Side-chain chemistry at the interface of a FlgN minibinder

A long helical surface that mixes hydrophobic patches with charged side chains poses a chemical problem: a binder has to cover the nonpolar parts while leaving each charge with either water or a partner. The target here is the flagellar protein FlgN from Clostridium, and the binder has 67 residues and three helices. All structures and binding effects below are computed, not measured, and may be mistaken.

Target sequence: MKDKLNVVMIQEIEAVAVLLVELEEQHKYIIDKDIFGMEACINKIKEANKNIAHMEVQRRELTESRDMMELIEKFKDAELENNYYKIKNLLQQVVLQKDTNQLLIRQGLNFTNRILNVLSPVRETITYNGYGKVKK

Starting binder: MSLEEYLTGLSPEEQKEVYEYAKKMLKEQQRHPYRLENGGIRSSPEEILTPEEEKEQEIFLDFLYNF

Structure prediction before any mutation:
């Protein structure tokens, strides 16, 4: 039992580490304003999230959704405890990187909208008769 | 010099290039992963997820925030 659980949790660690790398790459592309890189990251992050969800399903089935601290105490296995805290640490880093990227994207939207407002080749007030557009 | 003064001082060709680039950037910024209120990820705002994909995202988000 504990050996299978450690295998699944190691796979989960690896899957979360992949997501963290993709978010770090996304961060670089956001900073560099690399539109191609930003577009390429979306599917990679989506796939990484899917792989994490698949591993989490396996962990939940194997443990019957029991509390991990209960299982760590039951098995008294140092590897299991170490893997548990590795996952928690990686998830904290993922959340921090995700939130950082989200903040930078929000700031970039403001700047991009200023450019578009100044340079729009067809900028007009949308009226009810010729109006169909209500937003940018 | 303001951003507006700088931009309008560019040649018409340069202005068009900057405008088209800004449109592409806006599109990608609006597609940012985890931008959706439920925290889901879509390849575009119009993408319809299957029930299986929605469940996968729910499991992922629960794991991310509650493990």
């Amino acid at each position: 039992m504990k050996d299978k659980l450690n295998v699944v949790m190691i796979q989960e660690i690896e899957a979360v580490a992949v997501l963290l790398v993709e978010l770090e790459e996304q961060h670089k592309y956001i900073i560099d304003k690399d539109i191609f890189g930003m577009e390429a990251c979306i599917n990679k992050i989506k796939e990484a999230n899917k792989n994490i969800a698949h591993m989490e399903v396996q962990r939940r089935e194997l443990t019957e959704s029991r509390d991990m601290m209960e299982l760590i105490e039951k098995f008294k296995d140092a590897e299991l405890e170490n893997n548990y805290y590795k996952i928690k640490n990686l998830l904290q880093q993922v959340v921090l990187q995700k939130d950082t990227n989200q903040l930078l994207i929000r700031q970039g939207l403001n700047f991009t909208n200023r450019i578009l407002n100044v340079l729009s080749p067809v900028r007009e007030t949308i009226t009810y008769n010729g109006y169909g557009k209500v937003k940018k | 010099m303001s951003l507006e003064e700088y931009l309008t001082g560019l040649s018409p060709e340069e202005q068009k290039e900057v405008y088209e680039y800004a449109k592409k950037m806006l599109k990608e910024q609006q597609r940012h992963p985890y931008r959706l209120e439920n925290g889901g990820i879509r390849s575009s705002p119009e993408e319809i997820l299957t029930p299986e994909e929605e469940k996968e995202q729910e499991i992922f988000l629960d794991f991310l925030y509650n493990f």

The binder's first helix lies near target Phe111 to Leu119, its second runs from there toward target Ile35 and Ile42, and its third reaches target Ile52 and Leu91. Each step is compared with the reference, the best design so far, and edits carry forward only when they improve on it.

The first step pairs E28Q in helix 2 with I59A in helix 3, and predicted affinity is essentially unchanged. Binder Gln28 removes a like-charge encounter with target Glu39 and hydrogen bonds to the backbone of target Ile35, while Ala59 exchanges target Ala53 for Arg60. Binder Met25 loses some contacts, so gains and losses may cancel.

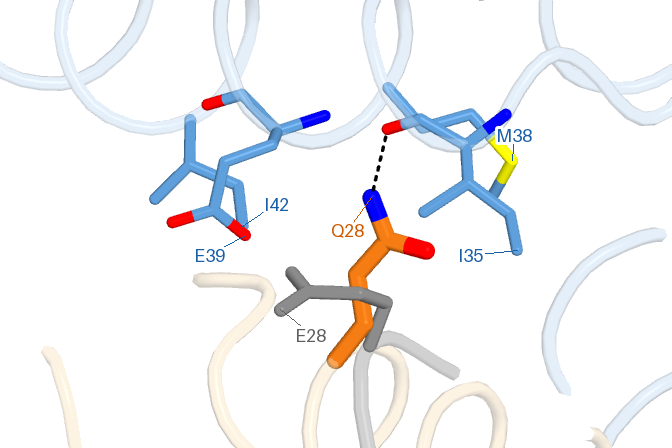
E28Q, with the old side chain in gray, the new one in orange, and target Ile35, Met38, Glu39 and Ile42 in blue. These views use one predicted model apiece and draw its polar contacts as dashes; the discussion ignores those that don't recur across predictions.

K24W, in helix 2, is predicted to be tolerated. The lysine only grazes target Ile35, whereas the indole rests against both Ile35 and Phe36. Binder Tyr21 and Met25 give up contacts nearby, which may offset the added surface.

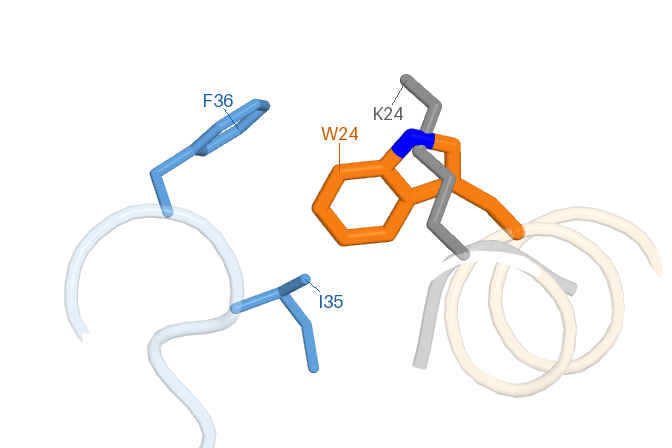
K24W beside target Ile35 and Phe36.

F60Y and F63K together, in helix 3, are predicted to diminish binding greatly. In the reference, Phe60 meets target Leu19, Asn49 and Ile52, and Phe63 sits among target Val16, Ile52, Ile87 and Leu91, with Glu12 and Glu56 alongside. The variant cannot be placed reliably, so its contacts are unknown. A plausible cause is the cost of burying a hydroxyl and a charge in mostly nonpolar surroundings.

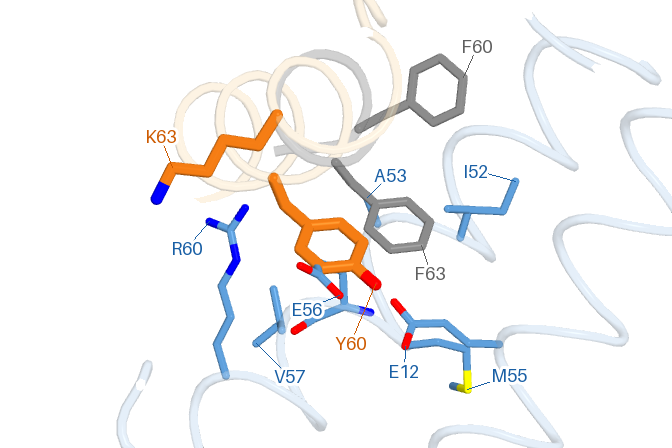
F60Y and F63K laid onto the earlier design's pose, near target Glu12, Ile52 and Glu56.

With Q29H and F63K, predicted affinity decreases sharply. Binder Gln29, in helix 2, normally hydrogen bonds to target Thr112 and the backbone of Gly108, but this variant again has no dependable bound structure. Lys63 is common to both steps and is the natural suspect, though neither isolates it.

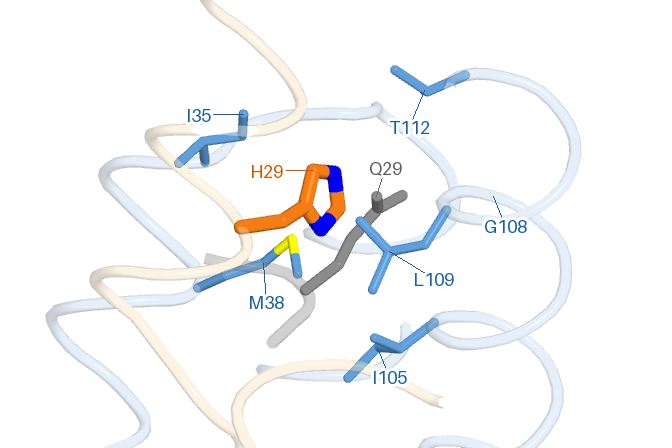
Q29H with target Ile105, Gly108, Leu109 and Thr112.

The combination of E28D and E56H scores level with the reference. The shorter Asp28 leaves target Glu39 for Ile35. In helix 3, binder His56 touches target Ala53 but lacks the glutamate's hydrogen bond to target His54, so relief from repulsion may be balanced by a lost bond.

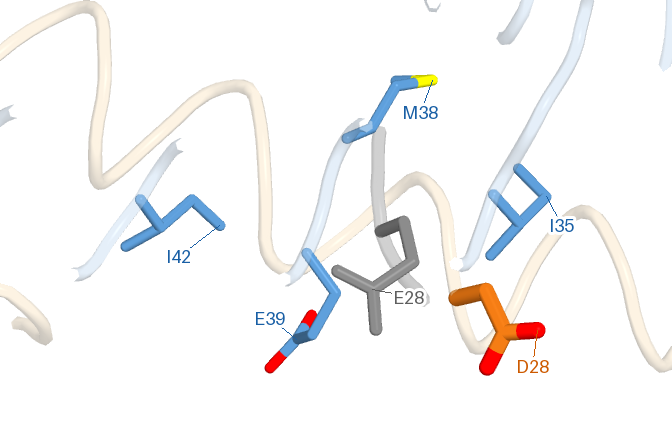
E28D near target Ile35, Met38, Glu39 and Ile42.

L64I, in helix 3, leaves predicted affinity about where it was. The side chain shifts from target Val94 and Val95 to Leu91 and Lys98, apparently an even trade between two isomers.

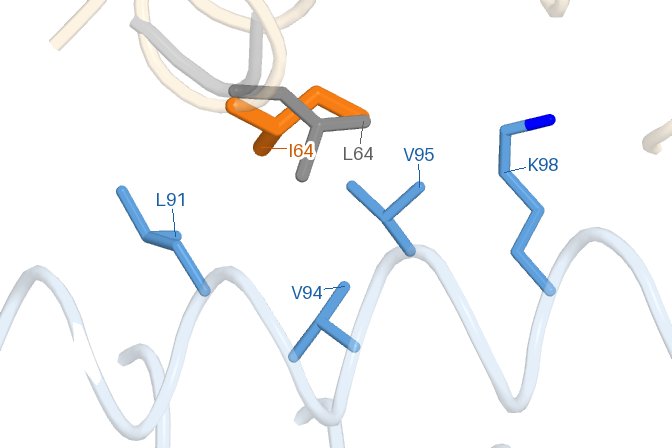
L64I among target Leu91, Val94, Val95 and Lys98.

P33L, in helix 2, is predicted to boost binding. Proline hardly reaches target Gln26, while leucine lies against target Ile105 and Arg106, and the backbone of binder Leu36 gains a hydrogen bond to target Lys98. Leucine supplies both nonpolar surface and the backbone NH that proline denies a helix, and either could explain the gain. This variant becomes the reference.

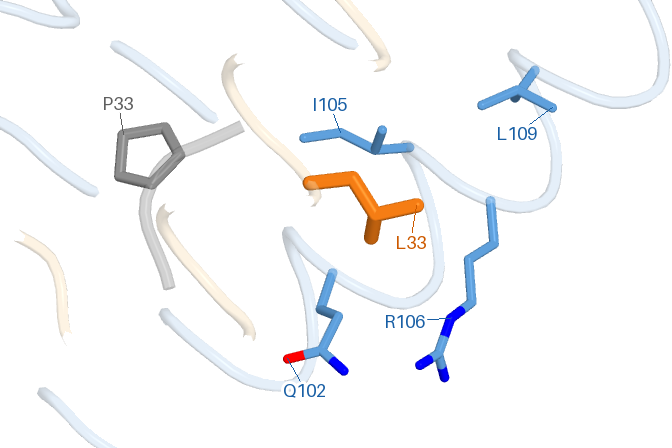
P33L, with the old binder laid onto the new pose, beside target Gln102, Ile105, Arg106 and Leu109.

E52A and D62N, both in helix 3, are predicted to be neutral. Binder position 52 has no lasting target contact in either form. Asn62 gives up the aspartate's salt bridge to target Arg60, suggesting that this ion pair contributes little, as is common where water competes.

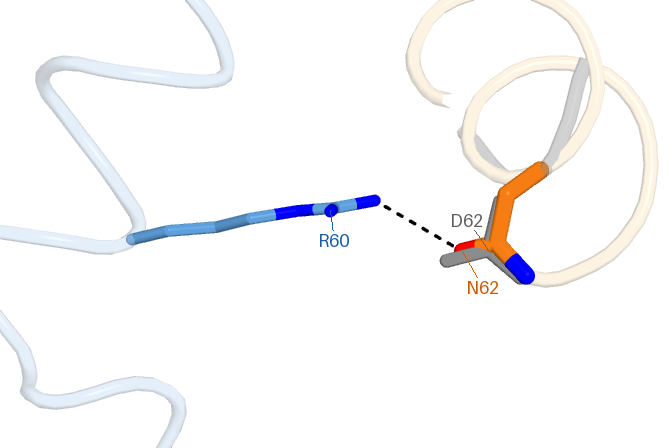
D62N and target Arg60.

Predicted affinity increases with K24R and I41F. Binder Arg24 reaches target Ile35 and Phe36 and forms a salt bridge with Glu39, where lysine had only a glancing contact with Ile35. In the loop after helix 2, Phe41 keeps the isoleucine's contact with target Lys50 and adds Asn49. Either edit could be responsible, and both join Leu33 in the reference.

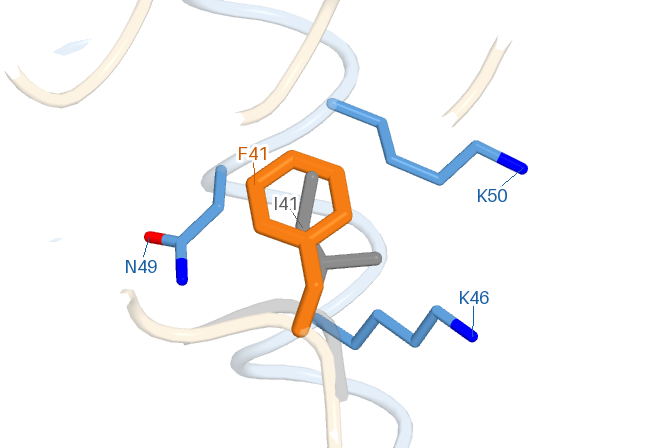
I41F beside target Lys46, Asn49 and Lys50.

L26A with E28D, both in helix 2, is predicted to be tolerated. Alanine only brushes target Leu109, Thr112 and Leu116, which leucine covers, and Asp28 has no persistent partner. Binder Arg31 and Arg35 now pair with target Glu39, perhaps compensating.

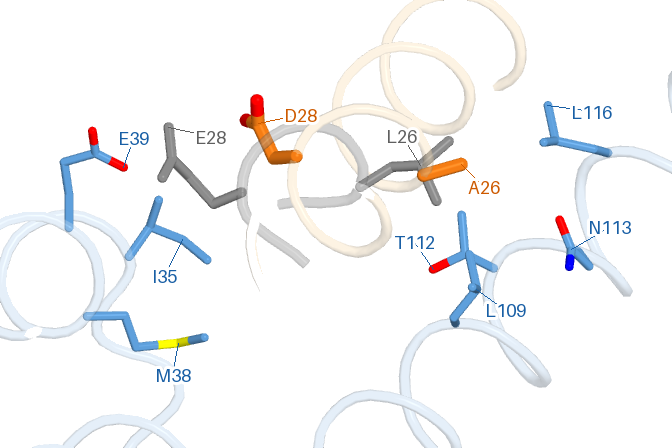
L26A and E28D with target Met38, Glu39, Leu109, Thr112 and Leu116.

Q29Y scores about the same as the reference. Tyrosine loses the hydrogen bonds to target Gly108 and Thr112 but spreads across target Met38, Ile105, Gly108 and Leu109. Nonpolar contact seems able to substitute for polar bonding here.

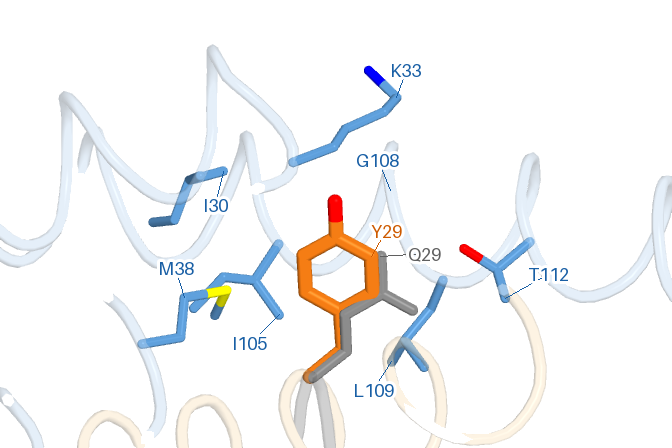
Q29Y among target Met38, Ile105, Gly108, Leu109 and Thr112.

Y21N and H32M, in helix 2, have little effect on predicted binding. Asn21 lets go of target Lys33 and Ile35, and Met32 stays against target Met38 and Ile42 without the histidine's hydrogen bonds. Target Glu39 switches from binder Arg24 to Arg31 and Arg35, which may cushion these losses.

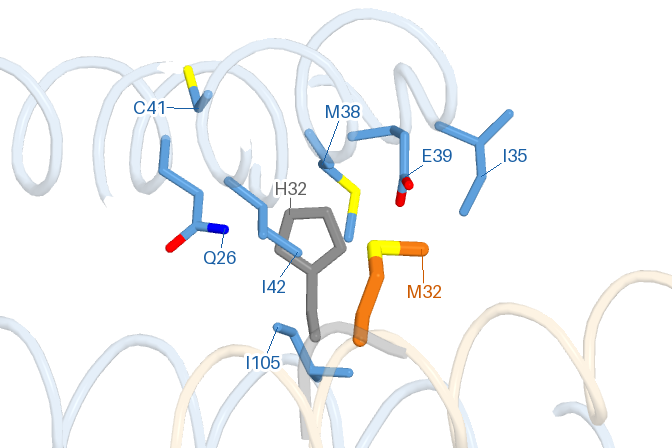
H32M near target Gln26, Ile35, Met38 and Ile42.

M25L with R35M, also in helix 2, is predicted to be advantageous. Leu25 touches target Lys33 and Ile35 just as methionine does. Met35 trades the arginine's backbone hydrogen bond with target Ile42, and its closeness to the positive Lys46, for nonpolar contact with target Ile42 and Ile45. That looks a better chemical match, although the edits are not separated. Binder Ser43 also regains a hydrogen bond to target Lys46, while Arg24 loses its contacts. Both edits enter the reference.

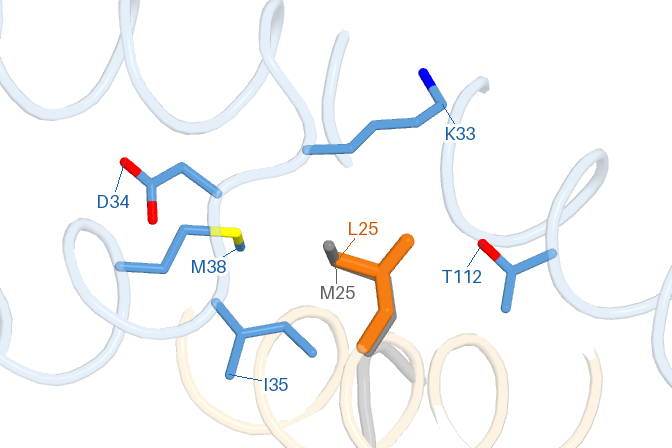
M25L beside target Lys33, Ile35 and Met38.

F41W brings no appreciable change in predicted affinity. The larger ring keeps target Asn49 and Lys50 and extends to Ala53, so phenylalanine may already cover the useful surface.

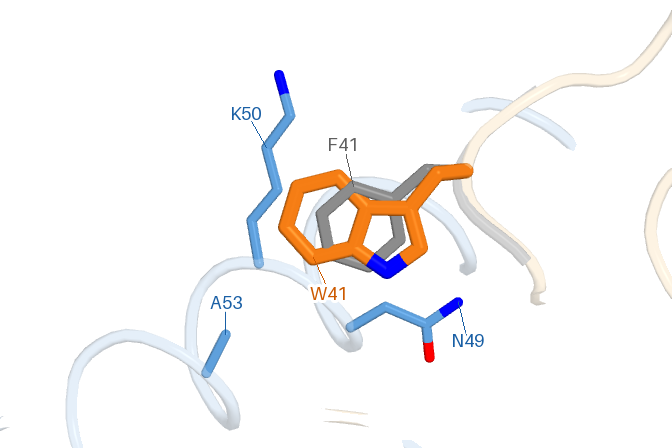
F41W with target Asn49, Lys50 and Ala53.

Together, S43E and F63V are predicted to be tolerated. In the binder's loop, Glu43 turns the hydrogen bond with target Lys46 into a salt bridge. Val63 retains target Ile52, Glu56 and Leu91 but no longer reaches Glu12, Val16 or Ile87. The pocket may accept a smaller nonpolar residue, or the new ion pair may mask a cost.

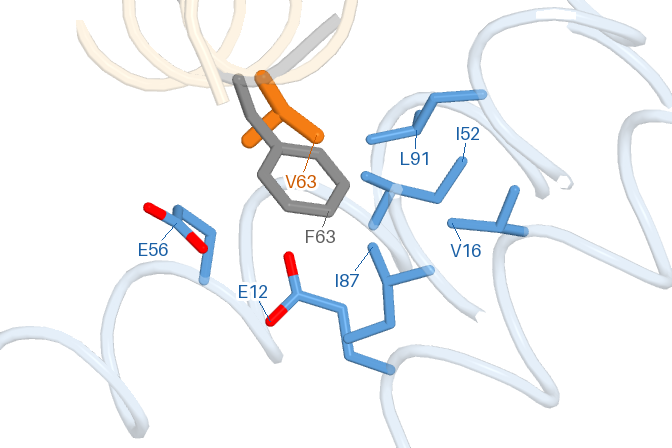
F63V among target Val16, Ile52, Glu56, Ile87 and Leu91.

E28V scores on a par with the reference. Valine keeps the contacts with target Met38 and Glu39 while removing the negative charge. Since this edit comes alone, it suggests that the repulsion costs little.

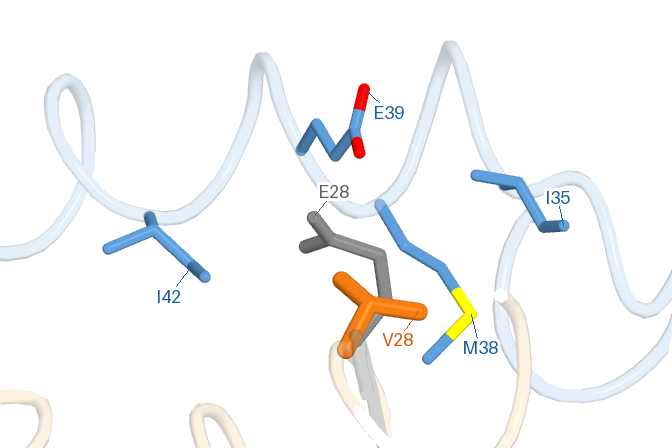
E28V beside target Ile35, Met38, Glu39 and Ile42.

Predicted affinity holds steady with Y19F and L36R in helix 2. Phe19 preserves the tyrosine's contacts with target Leu116, Leu119 and Ser120 and adds Pro121. Arg36 leaves target Gln26 and Asn101, gaining a salt bridge to Asp99 and a hydrogen bond to Gln102. Its charge also lies close to target Lys98, possibly cancelling the benefit.

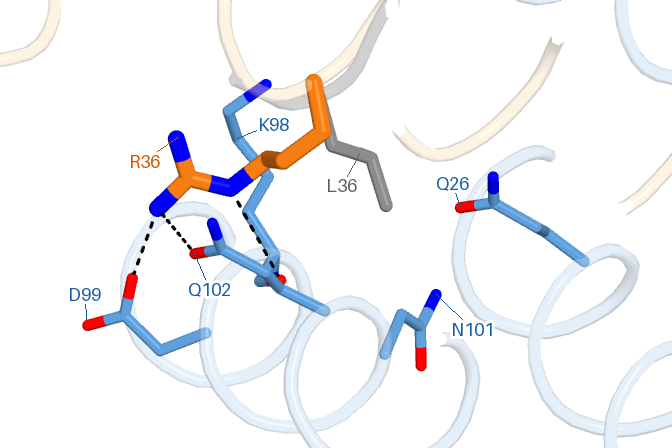
L36R with target Gln26, Lys98, Asp99, Asn101 and Gln102.

Q29L with F63L is predicted to leave binding much the same. Leu29 replaces the glutamine's hydrogen bonds with packing against target Ile105, Gly108 and Leu109. Leu63 keeps only target Glu56 and Leu91, which supports the inference that the trouble with Lys63 is its charge more than the missing ring.

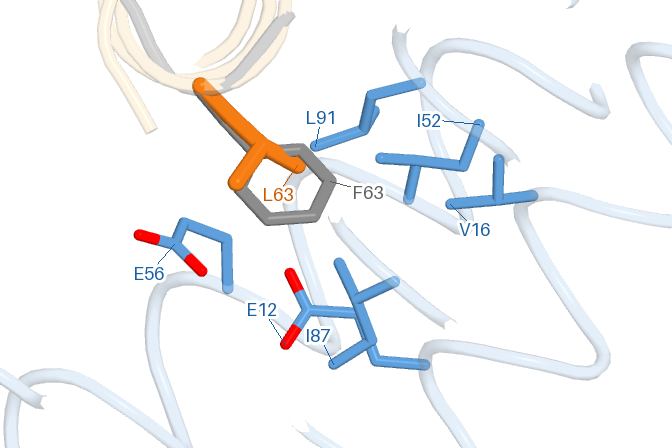
F63L among target Val16, Ile52, Glu56, Ile87 and Leu91.

R31W and P45T together score close to the reference. In helix 2, tryptophan makes less contact with target Ile42 than arginine does, despite its bulk, and binder loop position 45 has no stable target contact either way. Neither position appears to contribute much.

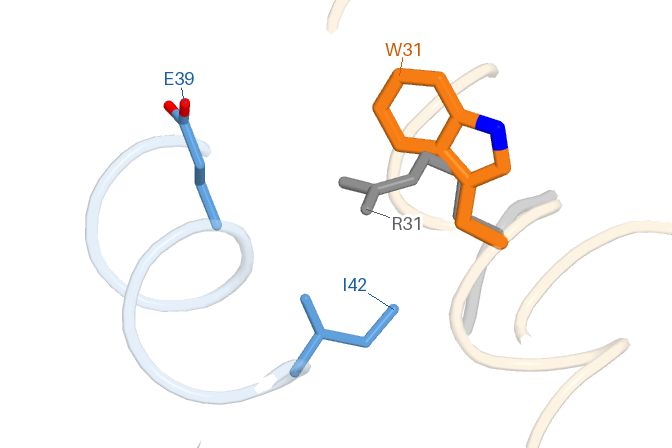
R31W near target Glu39 and Ile42.

The best design overall carries K24R, M25L, P33L, R35M and I41F. Its predicted binding is far better than that of the starting binder, and its interface is modelled with confidence.

Final sequence: MSLEEYLTGLSPEEQKEVYEYAKRLLKEQQRHLYMLENGGFRSSPEEILTPEEEKEQEIFLDFLYNF

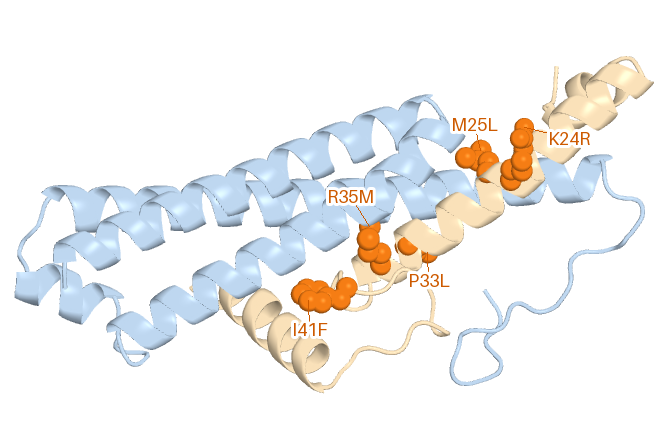
The whole final complex, with the target in pale blue, the binder in pale orange, and side chains that differ from the start as orange spheres.

The predictions favor a binder that follows FlgN's hydrophobic patches along the whole site. That means leucine instead of proline at binder position 33, against target Ile105, the only gain traced to a single edit. They also favor Leu25 together with Met35, which covers target Ile42 and Ile45, and an aromatic residue at binder position 41, whose credit is shared with Arg24. Binder Leu3, Leu7 and Tyr19 cover the patch from target Phe111 to Leu119, and binder Phe60 and Phe67 hold the other end, though their individual contributions are not established.

Binder position 63 is best kept nonpolar: phenylalanine makes the fullest contact, and leucine and valine are tolerated in the pairs tried. Binder positions 28 and 29 accept varied chemistry, and extra bulk or another salt bridge often brings no predicted gain. The main thing to avoid is a charged residue such as lysine in the pocket lined by target Val16, Ile52, Ile87 and Leu91.